# Designing a minibinder against EspC

The surface in question is a helical face of EspC, an excreted virulence factor of the type VII ESX secretion system from Thermomonosporaceae. It mixes small and hydrophobic side chains with polar and charged ones. All structures and binding effects here are predicted by computation, and none is measured.

Target sequence, possibly a single domain: MGERIEFRPDGPHSDDYTTDLARAFAEAVRVLNHATMRAGLHYPSTVYDMTGNLATGTAGLGQLVSQIGAFLKREATAGNLADTSGTDPRLTVRDAALAIQDAECAAAALADALRDIQSAVSGLYVPDPDEPEKTSGETGKDGAW

Starting binder, 70 residues: MEEIKAKHRAEVAAFEAANQRLWDELAPGLSPEQQEELRQMLEAMYEKFLKESQARLARKLLIAELKEQQ

Each trial makes several swaps in the binder and is compared with the working design, the best so far. The starting binder has no reliably predicted placement on the target.

## Trial 1: phenylalanine 15 to tyrosine, glutamate 16 to glutamine, leucine 22 to alanine, glutamine 34 to glutamate

The variant ranks about level with the start and is not kept. Three swaps lie in the binder's first helix and the one at 34 in its second, but neither design docks convincingly, so there are no contacts to compare.

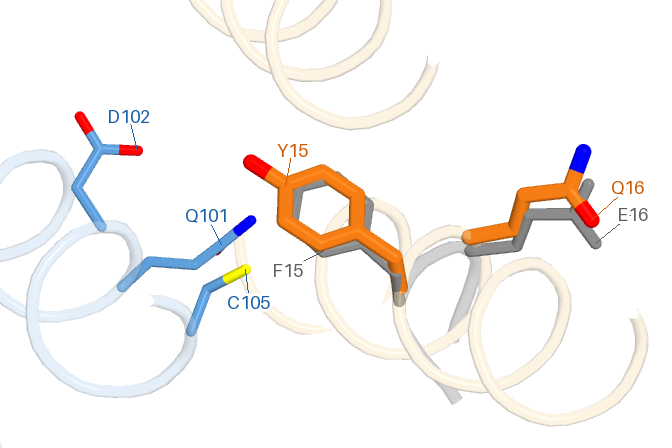
Phenylalanine 15 to tyrosine and glutamate 16 to glutamine, with old side chains gray, new ones orange and target Gln101, Asp102 and Cys105 blue. In every panel, a dashed line is a polar contact in that particular model; the description keeps to bonds found in a majority of the models.

## Trial 2: leucine 22 to tyrosine, leucine 26 to lysine, arginine 56 to glutamine

This combination ranks worse. The first helix trades two leucines for an aromatic ring and a positive charge, while the second loses a charge. Placement remains uncertain, leaving the decline unexplained.

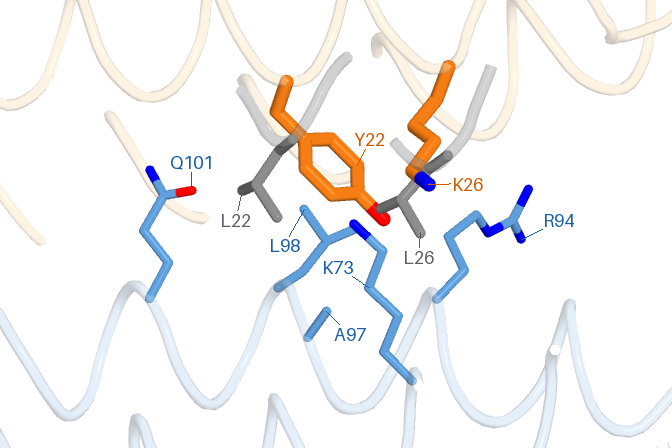
Leucine 22 to tyrosine and leucine 26 to lysine, with target Lys73, Arg94, Ala97, Leu98 and Gln101.

## Trial 3: phenylalanine 15 to isoleucine, alanine 18 to phenylalanine, leucine 22 to isoleucine

A weaker binder is expected. Rearranging hydrophobic bulk along the first helix produces no dependable interface, so the start remains the working design.

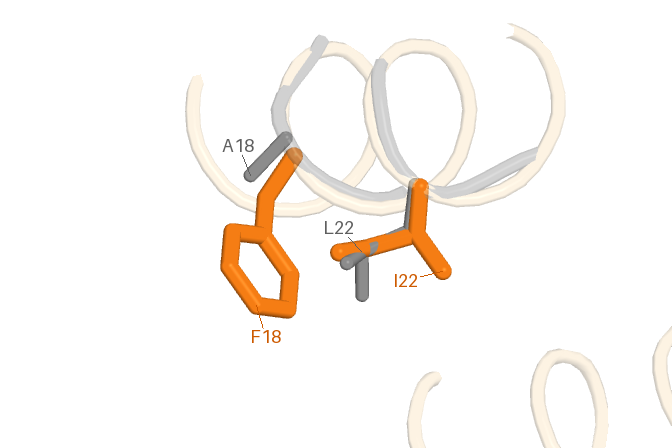
Leucine 22 to isoleucine and alanine 18 to phenylalanine, with the old binder overlaid on the new pose and no target residue near enough to draw.

## Trial 4: alanine 18 to asparagine, phenylalanine 49 to aspartate, arginine 59 to methionine

These swaps rank worse than the start. Replacing a ring with a charge at binder position 49 could disturb packing between the helices, but without a settled pose that is a guess.

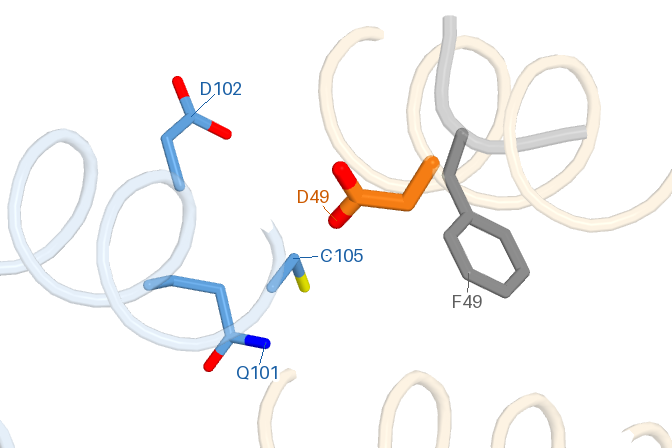
Phenylalanine 49 to aspartate, with target Gln101, Asp102 and Cys105.

## Trial 5: leucine 26 to tyrosine, glutamine 34 to asparagine, lysine 51 to proline

The result is expected to be a much stronger binder and becomes the working design. A well-defined interface appears. Binder Tyr26, in the first helix, lies against target Arg94 and Ala97, where a broad ring plausibly suits the arginine's long side chain and the small alanine.

In the second helix, binder Asn34 rests on target Leu91 and makes a backbone hydrogen bond with target Arg94. Binder Pro51 has no lasting target contact, though proline can bend a helix. The credit belongs to the three swaps together.

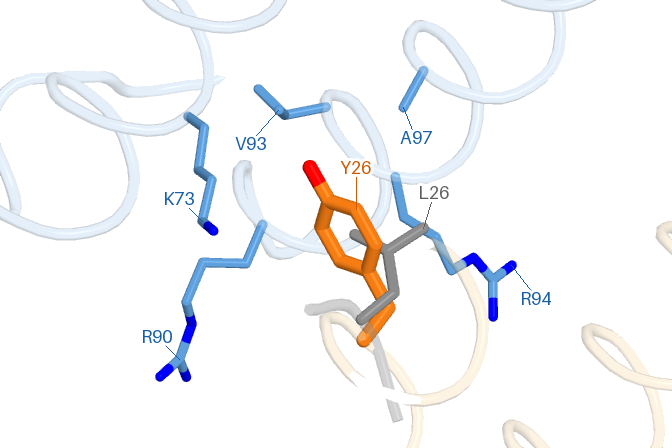
Leucine 26 to tyrosine, with target Lys73, Arg90, Val93, Arg94 and Ala97.

## Trial 6: methionine 1 to serine, phenylalanine 15 to asparagine, isoleucine 63 to valine

The variant ranks far worse and no longer docks reliably. Of the replaced binder residues, only Phe15 has steady target contacts, against Gln101 and Cys105. Asparagine offers less surface there, but the other swaps could act indirectly, so the cause is unresolved.

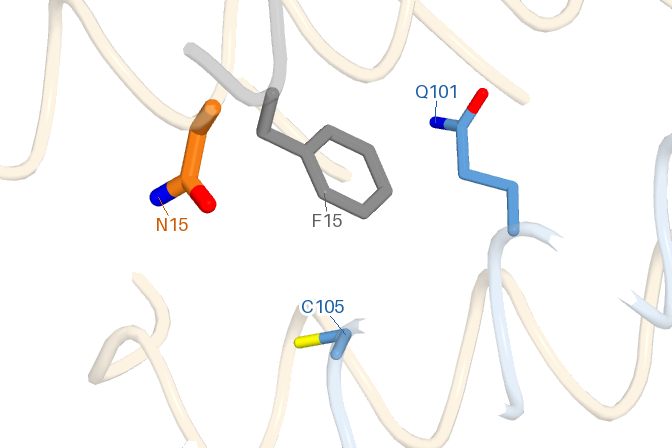
Phenylalanine 15 to asparagine, overlaid on the earlier pose, with target Gln101 and Cys105.

## Trial 7: phenylalanine 15 to tyrosine, glutamate 25 to aspartate, glutamate 37 to leucine, lysine 60 to arginine

Predicted binding is much weaker. Three swaps preserve their contacts: binder Tyr15 with target Gln101 and Cys105, binder Asp25 with target Lys73, and binder Arg60 with target Asp112 and Asp116.

Binder Leu37, however, cannot form the glutamate's salt bridge to target Arg94. Binder Asn34 also loses its hydrogen bond to that arginine, and binder Ala18 its packing on target Gln101. A loosened hold on the arginine is a plausible explanation.

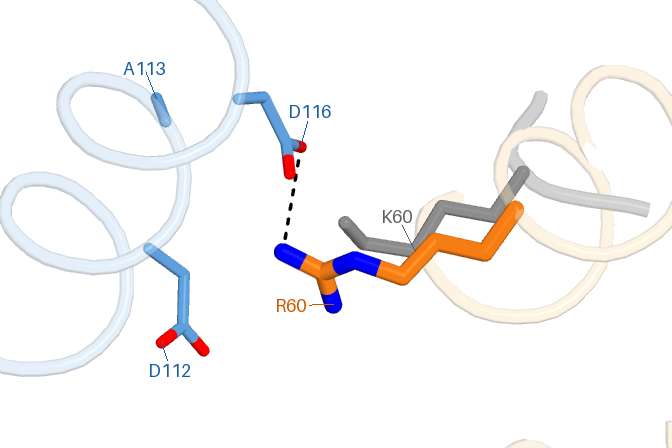
Lysine 60 to arginine, with target Asp112, Ala113 and Asp116.

## Trial 8: methionine 1 to serine, phenylalanine 15 to asparagine, glutamine 54 to arginine

This set ranks far worse, with no settled pose. Binder Met1 and Gln54 have no steady target contacts to lose. Trial 6 shares the swaps at both 1 and 15, so their effects cannot be separated.

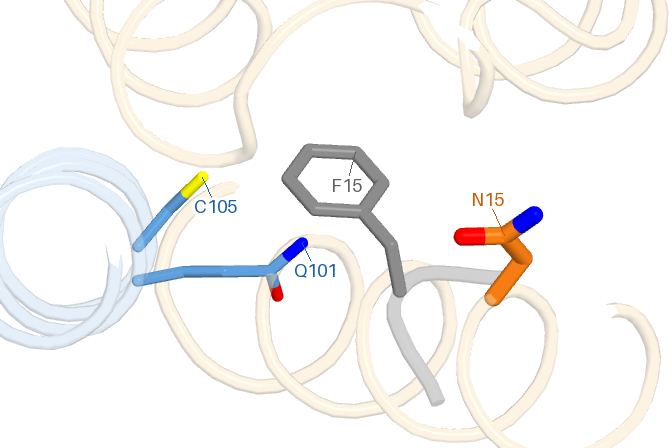
Phenylalanine 15 to asparagine, superposed on the earlier pose beside target Gln101 and Cys105.

## Trial 9: leucine 22 to valine, leucine 30 to phenylalanine, methionine 41 to histidine, arginine 56 to glutamine

A much weaker binder is expected, and its placement is uncertain. In the working design, binder Leu22 covers target Ala97, Leu98 and Gln101, and binder Met41 also meets that leucine. Shorter valine and polar histidine probably cover this patch poorly. Also replaced are binder Leu30, a loop residue grazing target Leu91 and Arg94, and binder Arg56, which rests on target Ala109.

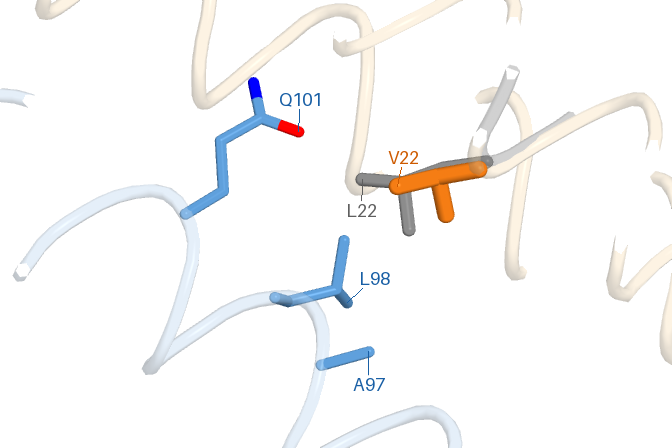
Leucine 22 to valine, with target Ala97, Leu98 and Gln101.

## Trial 10: leucine 22 to phenylalanine, tyrosine 26 to lysine, asparagine 34 to aspartate, arginine 56 to glutamine

The design ranks far worse and loses its defined pose. All four positions touch the target in the working design. Binder Lys26 puts a positive charge where the ring meets target Arg94, and binder Phe22 may fit the leucine's space badly, though no single swap can be blamed.

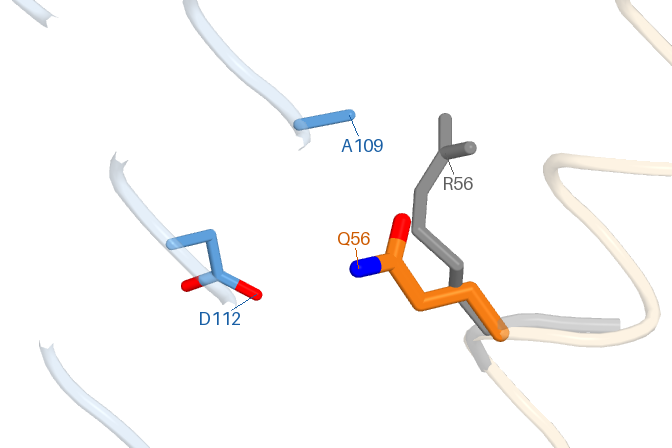
Arginine 56 to glutamine, overlaid on the earlier pose, with target Ala109 and Asp112.

## Trial 11: phenylalanine 15 to arginine, glutamate 37 to tryptophan, lysine 60 to glutamate

Binding is predicted to weaken sharply, and docking becomes unreliable. Binder Trp37 lacks the charge that pairs with target Arg94, while binder Glu60 would face target Asp112 and Asp116 with a like charge. Both probably hurt, and the contribution of binder Arg15 is unclear.

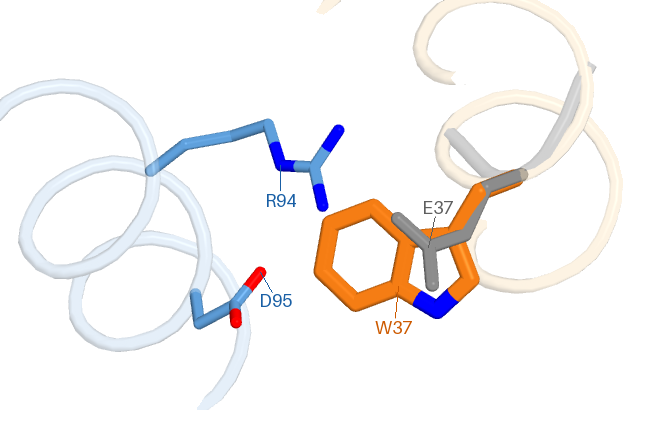
Glutamate 37 to tryptophan, overlaid on the earlier pose, with target Arg94 and Asp95.

## Trial 12: glutamate 25 to glutamine, methionine 45 to lysine, arginine 59 to isoleucine

The variant ranks far worse, without a dependable pose. It removes the charges behind two salt bridges, binder Glu25 to target Lys73 and binder Arg59 to target Asp116. It also puts a charge where binder Met45 lies against target Leu98 and Gln101. Any of these could contribute.

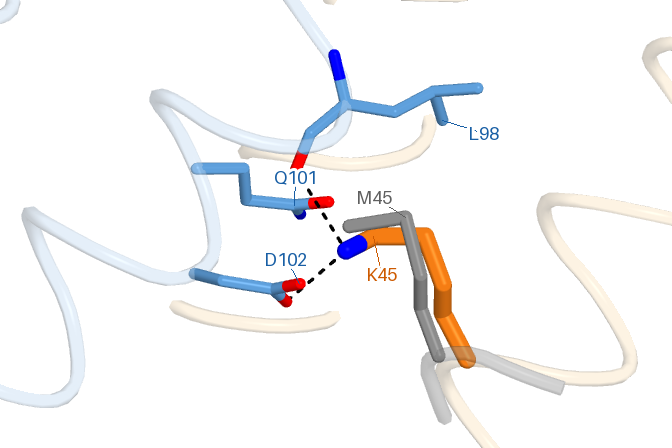
Methionine 45 to lysine, with target Leu98, Gln101 and Asp102.

## Trial 13: phenylalanine 15 to asparagine, leucine 30 to glycine, methionine 45 to arginine

This design ranks worse, although it stays docked. Binder Asn15 only brushes target Gln101 and Cys105, and binder Gly30 gives up the loop's light contact.

Binder Arg45 still lies against target Leu98, hydrogen bonds to its backbone and forms a salt bridge with target Asp102, but no longer packs on target Gln101. Binder Tyr26 also gains target Val93. The new polar contacts may not repay the cost of partly burying a charge.

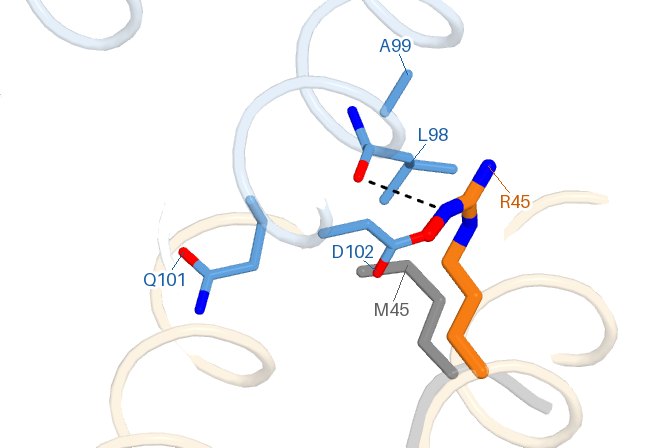
Methionine 45 to arginine, with target Leu98, Ala99, Gln101 and Asp102.

## Trial 14: phenylalanine 15 to asparagine, asparagine 19 to leucine, leucine 30 to serine

A much stronger binder is expected, and it becomes the working design. The contacts do not explain the gain. Binder Asn15 only skims the target, Leu19 trades a hydrogen bond to target Gln101 for a faint touch, and Ser30 makes no steady contact. Binder Ala18 also loses its packing on that glutamine.

Leucine favors helices more than asparagine does, so it may steady the first helix. The ring at binder position 15 is evidently dispensable in this combination.

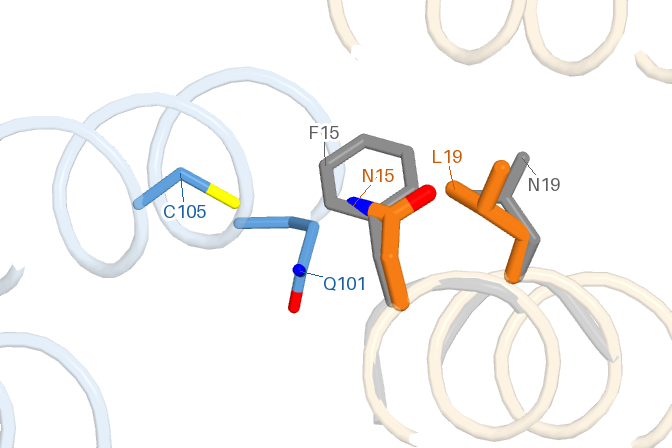
Phenylalanine 15 to asparagine and asparagine 19 to leucine, with target Gln101 and Cys105.

## Trial 15: alanine 18 to valine, glutamate 25 to aspartate, tyrosine 26 to isoleucine

These swaps rank far worse, and the pose becomes uncertain. Isoleucine may not replace the broad contact of binder Tyr26 with target Arg94 and Ala97, and binder Val18 adds branching near target Gln101. Binder Asp25 keeps the charge that pairs with target Lys73, making it a less likely cause.

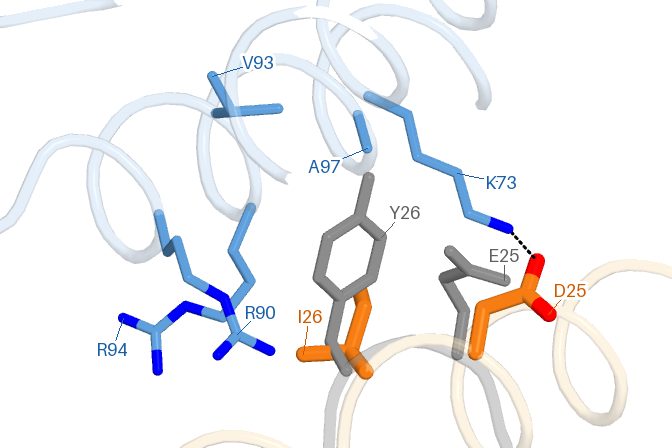
Tyrosine 26 to isoleucine and glutamate 25 to aspartate, with target Lys73, Arg90, Val93, Arg94 and Ala97.

## Trial 16: glutamate 16 to glutamine, glutamate 25 to aspartate, serine 53 to alanine, isoleucine 63 to valine

The variant ranks better and is carried forward. Binder Asp25 keeps both its packing and its salt bridge with target Lys73. The other three positions make no steady target contact before or after, and binder Leu42 loses its packing on target Leu98. Nothing here accounts for the gain, though alanine at 53 may stabilize the second helix.

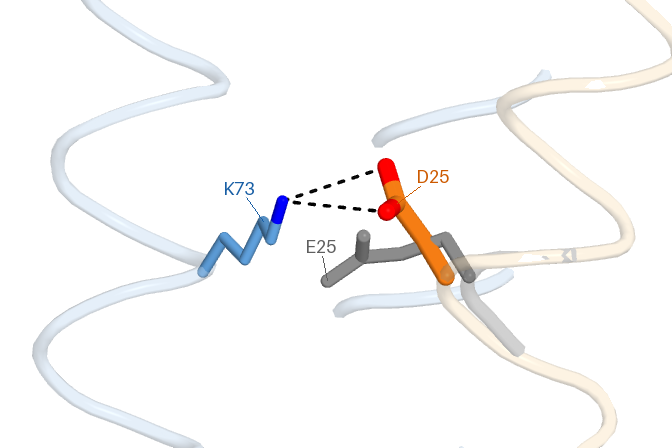
Glutamate 25 to aspartate, with target Lys73.

## Trial 17: alanine 18 to glycine, leucine 22 to phenylalanine, tyrosine 26 to glutamine, leucine 38 to aspartate

Much weaker binding is predicted, with no reliable placement. The binder loses the ring covering target Val93, Arg94 and Ala97, and the leucine at 38 that meets target Arg94 and Leu98. With position 22 enlarged and helix-loosening glycine at 18, the central packing is probably disrupted in several places.

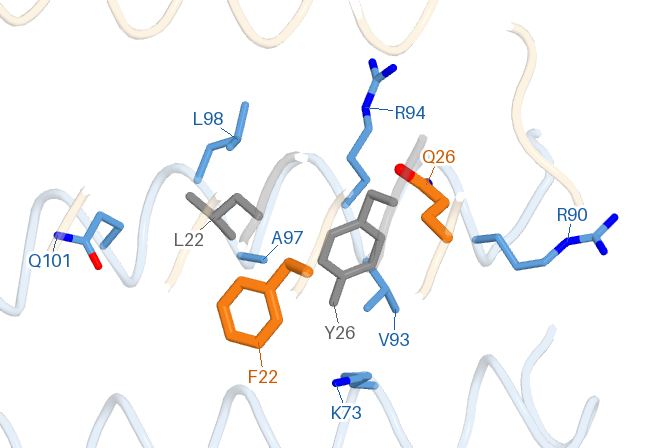
Tyrosine 26 to glutamine and leucine 22 to phenylalanine, overlaid on the earlier pose, with target Lys73, Arg90, Val93, Arg94, Ala97, Leu98 and Gln101.

## The resulting design

The best design overall comes from trial 16 and also carries the swaps of trials 5 and 14. It ranks far better than the start and has a confidently predicted interface.

Final binder: MEEIKAKHRAEVAANQAALQRLWDDYAPGSSPENQEELRQMLEAMYEKFLPEAQARLARKLLVAELKEQQ

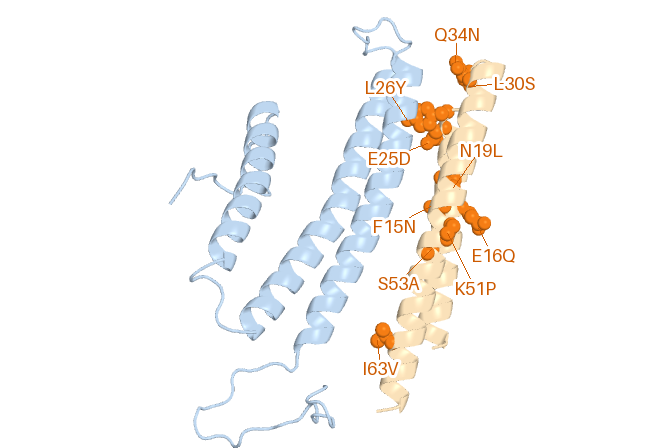
The final complex, with the target pale blue, the binder pale orange and side chains that differ from the start as orange spheres.

## What this target wants from a binder

The predictions favor a hydrophobic center. Binder Leu22, Leu38, Met41 and Met45 surround target Leu98, while the ring of binder Tyr26 covers target Val93, Arg94 and Ala97. Binder Asn34 adds packing on target Leu91 and a backbone hydrogen bond with target Arg94.

Around this center, they favor complementary charges. Acidic residues at binder positions 25 and 37 pair with target Lys73 and Arg94, respectively. Basic binder Lys7, Arg59 and Lys60 meet the acidic pair of target Asp112 and Asp116.

The models disfavor sets of swaps that remove the ring at binder position 26, resize Leu22, put charges into the hydrophobic center, or neutralize or reverse the paired charges. Binder positions 15 and 30 can be small and polar in a suitable combination. Because every trial combines swaps, these preferences for individual positions remain inferences.